# Shaping a minibinder against a Rap1a domain protein

The starting design is an 83-residue minibinder that rests its third and fourth helices against the target, a Rap1a immunity protein domain-containing protein from Massilia eurypsychrophila.

Starting design: PTYKEKVIAMSKKSKITDDEVEQLLLDGLKVLGPEHDTLREMLSSIIKMIKANKAGKLSEKEKRRLKQFQYMIIGELLYLVMQ

Target: MTGQQLVDQFLGPPEEYGKMSGRTYTYHQLAQGYLDGINDATEGKLWCYTGRWKPHERDSALILELSKLPAATLKGNAAPLVLEFLIKKYPCHTSPNPNQ

Predicted complex (target, then binder):
Amino acid sequence: MTGQQLVDQFLGPPEEYGKMSGRTYTYHQLAQGYLDGINDATEGKLWCYTGRWKPHERDSALILELSKLPAATLKGNAAPLVLEFLIKKYPCHTSPNPNQ
Amino acid sequence: PTYKEKVIAMSKKSKITDDEVEQLLLDGLKVLGPEHDTLREMLSSIIKMIKANKAGKLSEKEKRRLKQFQYMIIGELLYLVMQ
Repeated sequence: MTGQQLVDQFLGPPEEYGKMSGRTYTYHQLAQGYLDGINDATEGKLWCYTGRWKPHERDSALILELSKLPAATLKGNAAPLVLEFLIKKYPCHTSPNPNQ
Repeated sequence: PTYKEKVIAMSKKSKITDDEVEQLLLDGLKVLGPEHDTLREMLSSIIKMIKANKAGKLSEKEKRRLKQFQYMIIGELLYLVMQ
């Protein structure tokens, strides 16, 4: 699945949020399942839950940030993009240096 | 009205404007504490996109995407306030 496909399936067609057809709902559930699979396989190993957010907030924030990436980047595999976001945003160890 | 009442009212609208959403998100930043850092960052990011739209900096595709994010964030806020 490409990064662009993941974003598009999660949000649905740009012209009609909130009026999901059965097909649009099915694509949203596929995108959610894709994210759940990556999250379940990698949480605690590559990134960590800190208790400062809810899982659906994480997924929404992830899609928002992925949508900002260049179109060329979004043509690539979504899984590395998802992991890069999770590792950067939710590290398992907080740096002891607060200047970051 | 309380922030919860404002969010519920917004969630019931069939159409939303940039100004209405911007104000709801700014109000959210006033009431949400630092324990909601991911949600607060999303609010800030969407406010920036709204301001860019008002400055004429968004393409038509980006404007449609912004509307989707406005509905998404209203849904996130609704989930929060209904707990």

On binder helix 3, Met42 lies against target Ala61 and Leu64, while Glu41 pairs with target Lys89. On helix 4, Phe69 covers target Leu11 and Leu64, and Glu76 hydrogen-bonds to target His56 and Ser60.

All structures and binding effects here are computed, so experiments might show something different. Each variant adds binder mutations to the template, the best design so far, and replaces it only if predicted to bind better.

## Helix 3 beside target Lys68

What does Ser45→Glu do, given that the serine hydrogen-bonds to target Lys68?

Prediction: Expected affinity is about the same, so the template stays. Glu45 forms a salt bridge with target Lys68 and touches target Leu64, while binder Thr38 loses its hydrogen bond to target Tyr90. The ion pair may only repay the cost of shedding water.

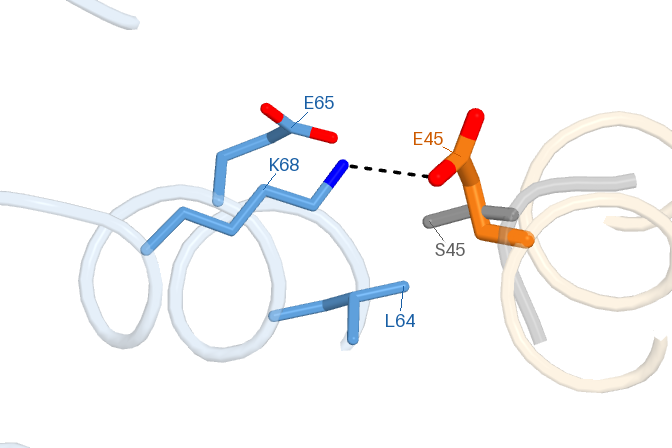
Ser45→Glu near target Leu64, Glu65 and Lys68, with the old side chain gray, the new one orange and target residues blue. Here and below, any dashes link polar atoms that lie close in one sampled model; the text follows the consensus of the predictions, so the two can differ.

## Helix 4 along the target's Pro14 and Tyr17

Binder Tyr71 rests on target Tyr17, and Gly75 has no lasting contact. What follows from Tyr71→Phe/Gly75→Asp?

Prediction: The pair is predicted to improve binding and is carried forward. Phe71 stays on target Tyr17, which Asp75 just grazes, and binder Thr38 loses its bond to target Tyr90. These contacts do not explain the gain.

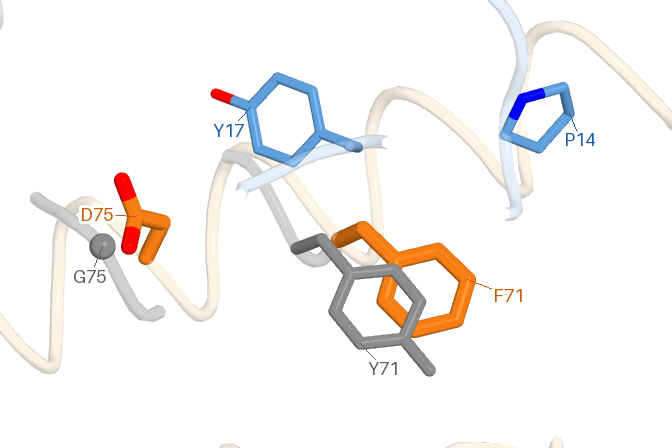
Tyr71→Phe/Gly75→Asp beside target Pro14 and Tyr17.

How does Arg64→Tyr fare where the arginine only brushes target Pro14?

Prediction: This better predicted binder becomes the template. Tyr64 settles against target Pro14, joined by binder Lys67 and by Phe71, which leaves target Tyr17. Aromatic faces stack well on proline rings, a likely source of the benefit.

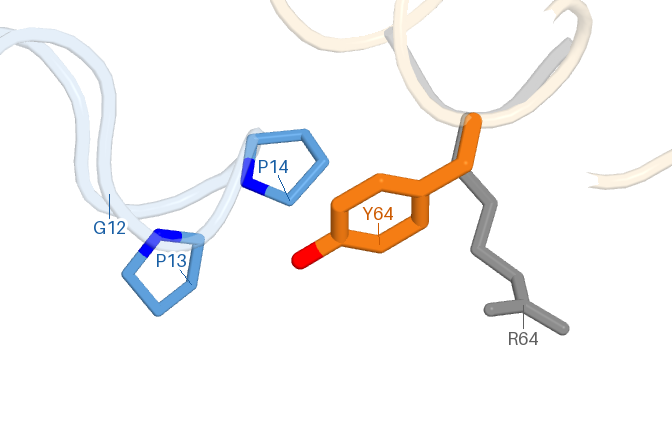
Arg64→Tyr beside target Gly12, Pro13 and Pro14.

Binder Lys67 now touches target Pro14, while Leu80 has no regular partner. What about Lys67→Met/Leu80→Ile?

Prediction: The mutations are expected to reduce affinity and are dropped. Met67 keeps the proline contact and Ile80 skims target Glu57, leaving no evident cause.

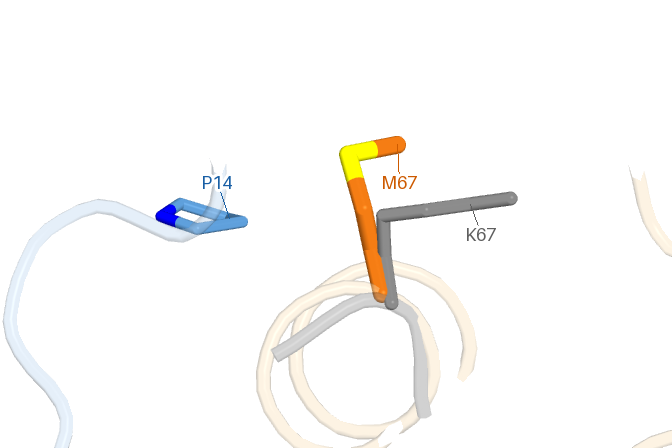
Lys67→Met next to target Pro14.

What if His36→Leu/Lys67→Ile replaces that same lysine and a loop histidine with no stable target contact?

Prediction: The result is a predicted loss, and the template stands. Leu36 reaches target Trp53, Ile67 stays on target Pro14, and binder Phe71 trades target Glu15 for Tyr17. Lysine may suit position 67 better than a hydrophobic residue, though neither replacement is tested alone.

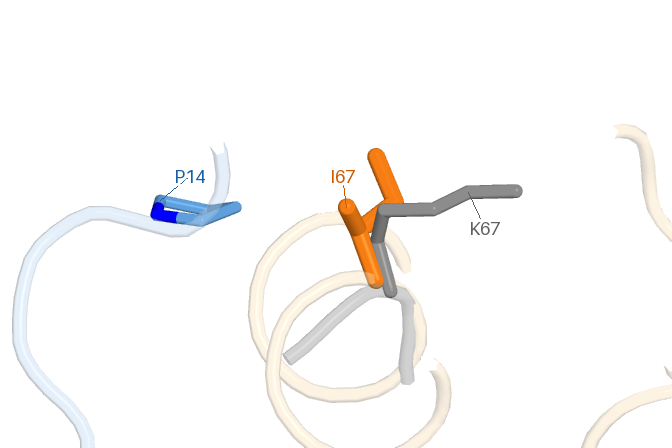
Lys67→Ile next to target Pro14.

## The target surface from Trp53 to Lys68

Binder Thr38 leans on target Glu57. Does Thr38→Ile make a difference?

Prediction: Predicted binding hardly moves, and threonine stays. Ile38 adds a contact with target Trp53, apparently too little to matter here.

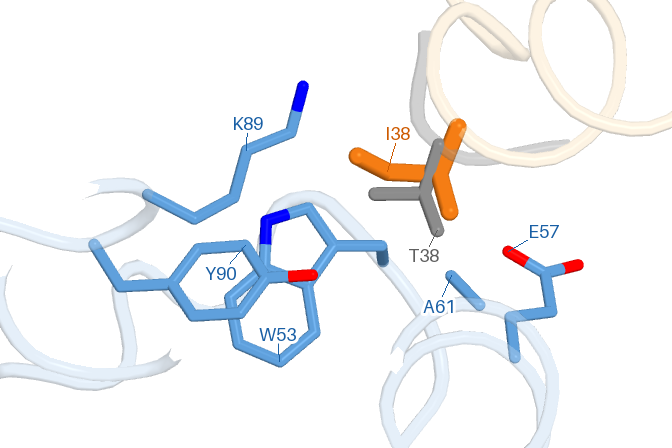
Thr38→Ile among target Trp53, Glu57 and Tyr90.

Binder His36 has no steady partner, Phe69 covers target Leu11, Leu64 and Ser67, and Glu76 bonds to target His56 and Ser60 near the like-charged Glu57. What comes of His36→Gln/Phe69→Val/Glu76→Leu?

Prediction: This far poorer predicted binder is set aside. Gln36 finds no partner, Val69 retains only target Leu64, and Leu76 cannot make the hydrogen bonds. Thinner packing and lost polar bonds could both contribute.

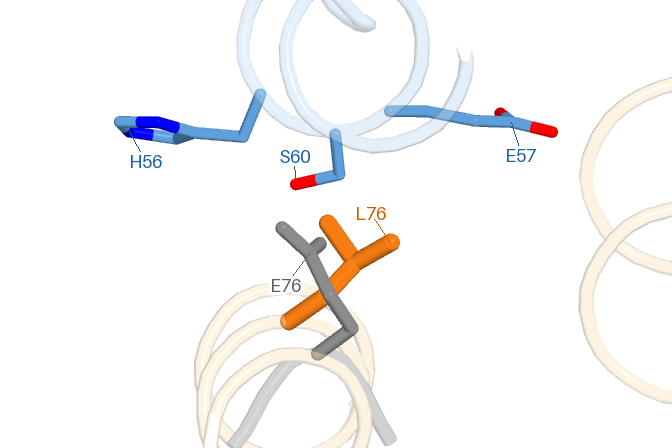
Glu76→Leu facing target His56, Glu57 and Ser60.

Binder Glu35 grazes target Arg52 and Trp53, Leu39 grazes target Glu57, and Glu76 holds its hydrogen bonds. How does Glu35→Trp/Leu39→His/Glu76→Tyr compare?

Prediction: It is expected to reduce affinity sharply and is discarded. His39 meets target Trp53, which Trp35 only brushes. Tyr76 lies against target His56 and Glu57 without the former bonds, and binder Met42 leaves target Leu64. Losing Glu76 is again a plausible, unisolated cause.

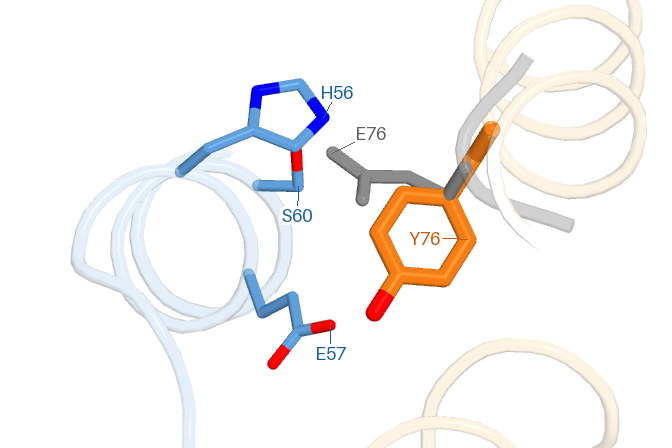
Glu76→Tyr facing target His56, Glu57 and Ser60.

Binder Ser45 still bonds to target Lys68. What does Ser45→Glu do on this template?

Prediction: Here it is predicted to impair binding, so serine remains. The salt bridge forms again, but binder Phe71 shifts from target Glu15 to Tyr17, which binder Met72 releases. The cost may therefore lie elsewhere in the interface.

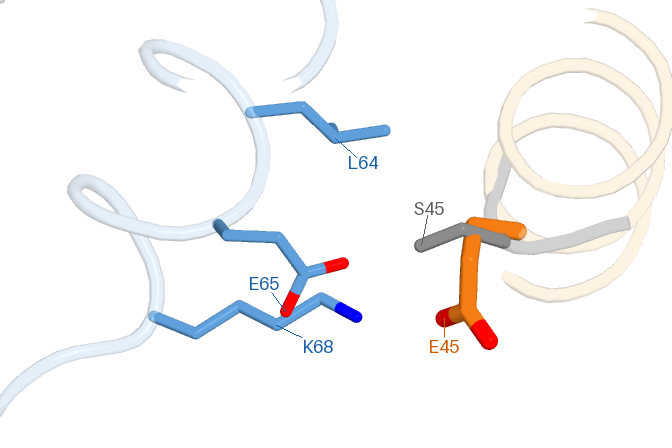
Ser45→Glu near target Leu64, Glu65 and Lys68.

What happens with Ile46→Phe, where the isoleucine just reaches target Leu64?

Prediction: A large predicted loss rules it out. Phe46 has no lasting target contact, binder Arg65 leaves target Leu11, and binder His36 meets target Lys54 and Glu57. The bulky ring may alter how the binder sits.

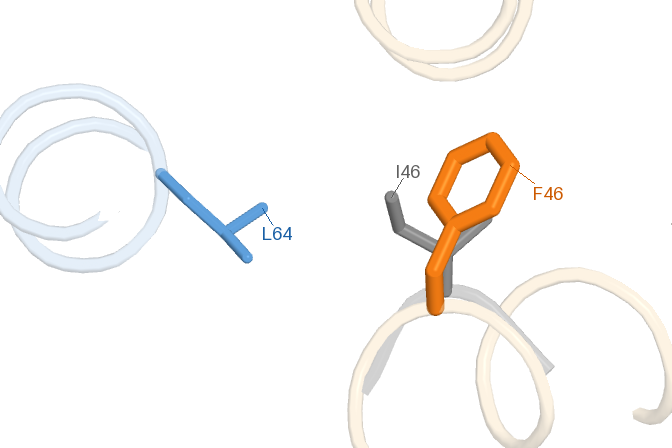
Ile46→Phe with target Leu64.

With binder Thr38 on target Glu57 and Tyr64 on target Pro14, what is the effect of Thr38→Tyr/Tyr64→Leu?

Prediction: The pair is predicted to impair binding severely and is not kept. Tyr38 contacts target Arg52 and Lys89 instead, and Leu64 scarcely reaches the proline. Excess bulk at 38, the missing ring at 64, or both may be responsible.

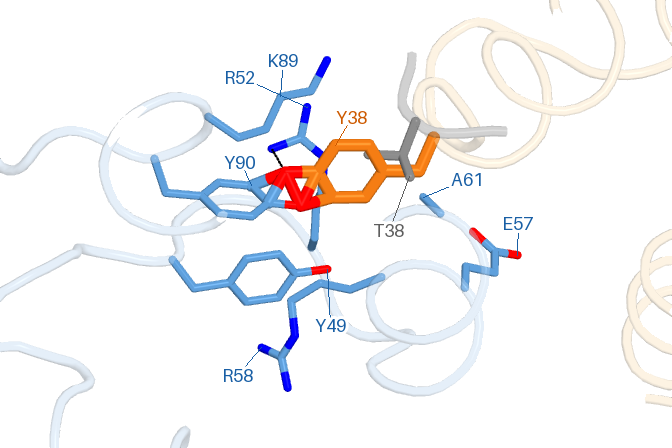
Thr38→Tyr among target Arg52, Glu57, Lys89 and Tyr90.

Binder Thr38 touches target Glu57, Ser44 has no consistent contact, and Tyr79 lies on target Lys54 and His56. What does Thr38→Ile/Ser44→Ala/Tyr79→Lys bring?

Prediction: The combination is expected to enhance affinity and becomes the template. Ile38 nestles against target Trp53, Glu57 and Tyr90, Ala44 remains unengaged, and Lys79 keeps target His56. Since Ile38 alone changes little, the other mutations probably contribute, perhaps through alanine's preference for helices or lysine's charge.

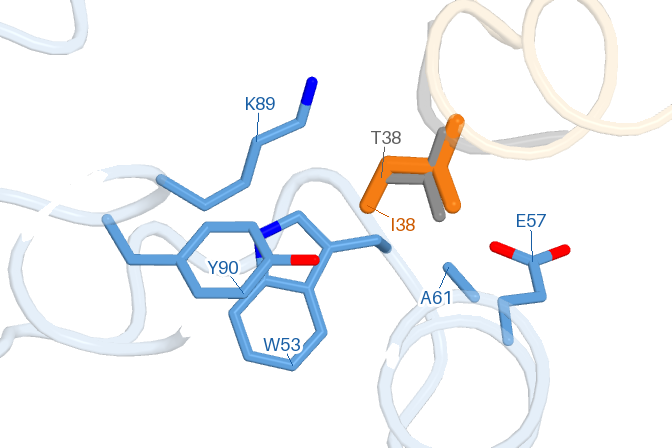
Thr38→Ile among target Trp53, Glu57 and Tyr90.

In this new setting, what comes of Ser45→Glu at the hydrogen bond to target Lys68?

Prediction: Modelled affinity is essentially unchanged, as is the template. Glu45 touches target Leu64 and pairs with target Lys68, suggesting again that this salt bridge offers no advantage over serine's bond.

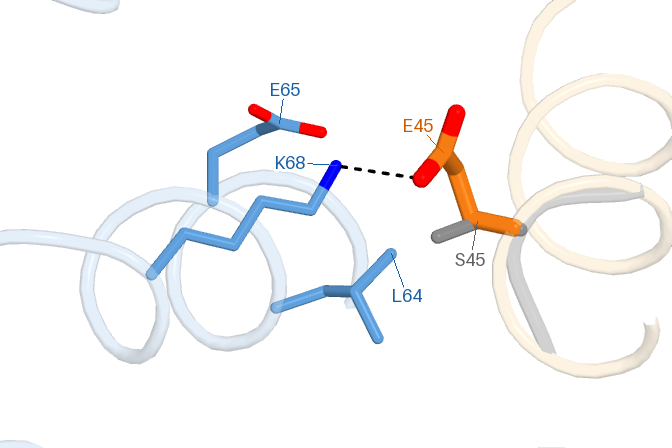
Ser45→Glu near target Leu64, Glu65 and Lys68.

## The binding face of helix 4 and its neighbors

Binder Tyr64 lies against target Pro14. How does Tyr64→Val fare?

Prediction: Valine gives a poorer predicted binder, so tyrosine stays. Val64 still touches the proline, while binder Phe71 moves from target Glu15 to Tyr17 and Asp75 loses target Tyr17. A small branched side chain probably cannot match a broad ring here.

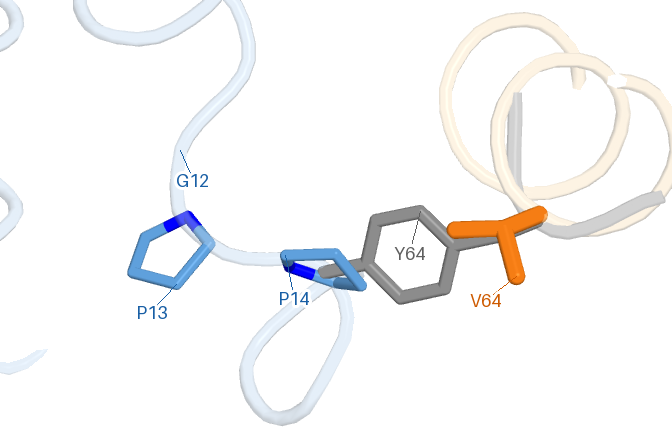
Tyr64→Val beside target Gly12, Pro13 and Pro14.

Binder Glu41 pairs with target Lys89, and Glu76 bonds to target His56 and Ser60. What about Glu41→Trp/Glu76→Thr?

Prediction: The predicted loss is large, and neither mutation is kept. Trp41 spreads over target Ala61, Leu64 and Glu65 with no salt bridge, while Thr76 bonds only to target Ser60. The added packing seemingly cannot replace the lost polar interactions.

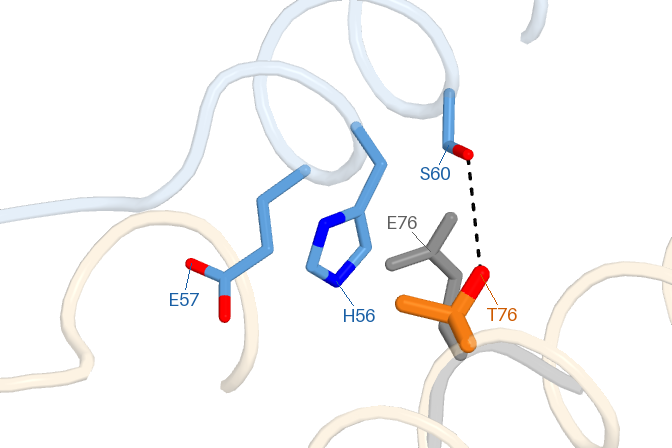
Glu76→Thr facing target His56, Glu57 and Ser60.

What does Phe69→Leu do where the ring touches target Leu11, Ile63, Leu64 and Ser67?

Prediction: A predicted gain makes this the template. Leu69 keeps just target Leu11 and Leu64, while binder Arg65 gains target Val7 and Ser67. Leucine may fit this hydrophobic patch while letting its neighbor settle closer.

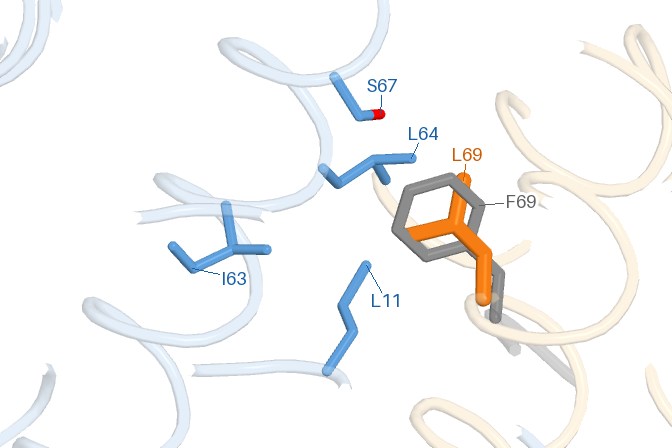
Phe69→Leu among target Leu11, Ile63, Leu64 and Ser67.

Binder Asp75 rests on target Tyr17. Does Asp75→Gln matter?

Prediction: Binding is expected to stay level, so aspartate remains. Gln75 touches target Tyr17 and Gly18, and the negative charge appears dispensable.

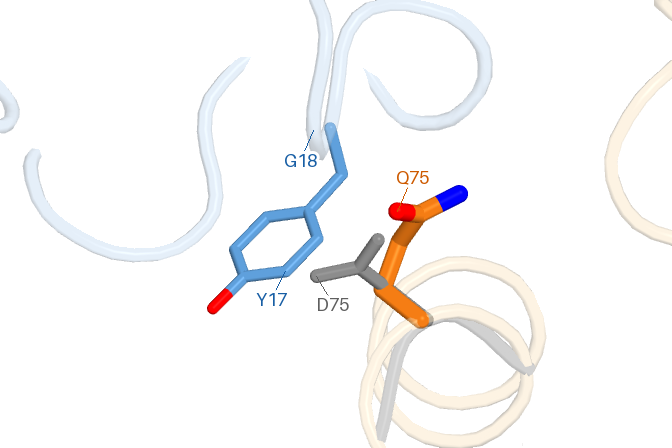
Asp75→Gln beside target Tyr17 and Gly18.

Binder Leu69 sits against target Leu11 and Leu64. What follows from Leu69→Glu?

Prediction: It is expected to reduce affinity greatly, and leucine is retained. Glu69 keeps target Leu64 and hydrogen-bonds to target Ser67 but loses target Leu11. Placing a charge against leucines likely costs more than the bond returns.

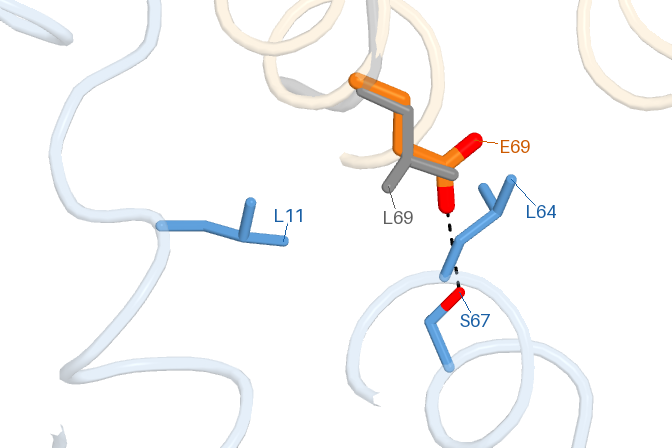
Leu69→Glu among target Leu11, Leu64 and Ser67.

## The whole interface

The best design carries Thr38→Ile/Ser44→Ala/Arg64→Tyr/Phe69→Leu/Tyr71→Phe/Gly75→Asp/Tyr79→Lys. It is a far better predicted binder than the start, with a confidently modelled interface.

Final design: PTYKEKVIAMSKKSKITDDEVEQLLLDGLKVLGPEHDILREMLASIIKMIKANKAGKLSEKEKYRLKQLQFMIIDELLKLVMQ

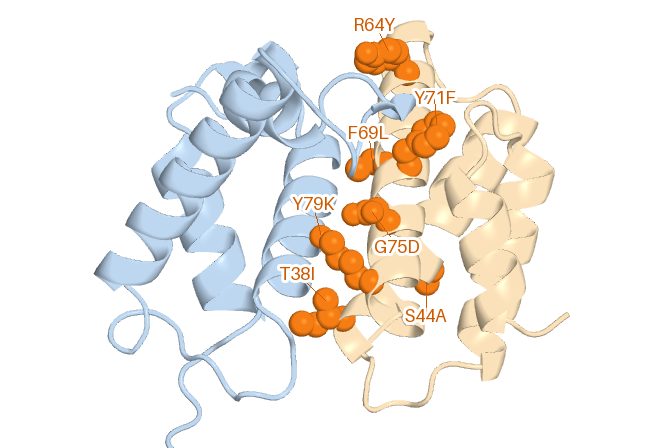
The final complex, with the target pale blue, the binder pale orange and side chains that differ from the start as orange spheres.

On binder helix 4, the predictions favor an aromatic ring at 64 against target Pro14, with Lys67 and Phe71 alongside, and a medium-sized hydrophobic residue, leucine, at 69 against target Leu11 and Leu64. They also favor keeping Glu76 for its bonds to target His56 and Ser60, although it is only ever replaced alongside other mutations.

On helix 3, the favored arrangement sets Ile38 against target Trp53 and Tyr90, Met42 and Ile46 against target Leu64, and Glu41 and Ser45 opposite target Lys89 and Lys68, respectively.

The predictions argue against a negative charge at binder position 69, a bulky ring at 46 and a small aliphatic residue at 64, and they give glutamate at 45 no advantage. They favor side chains matched to each patch in size and polarity over those that merely add contacts.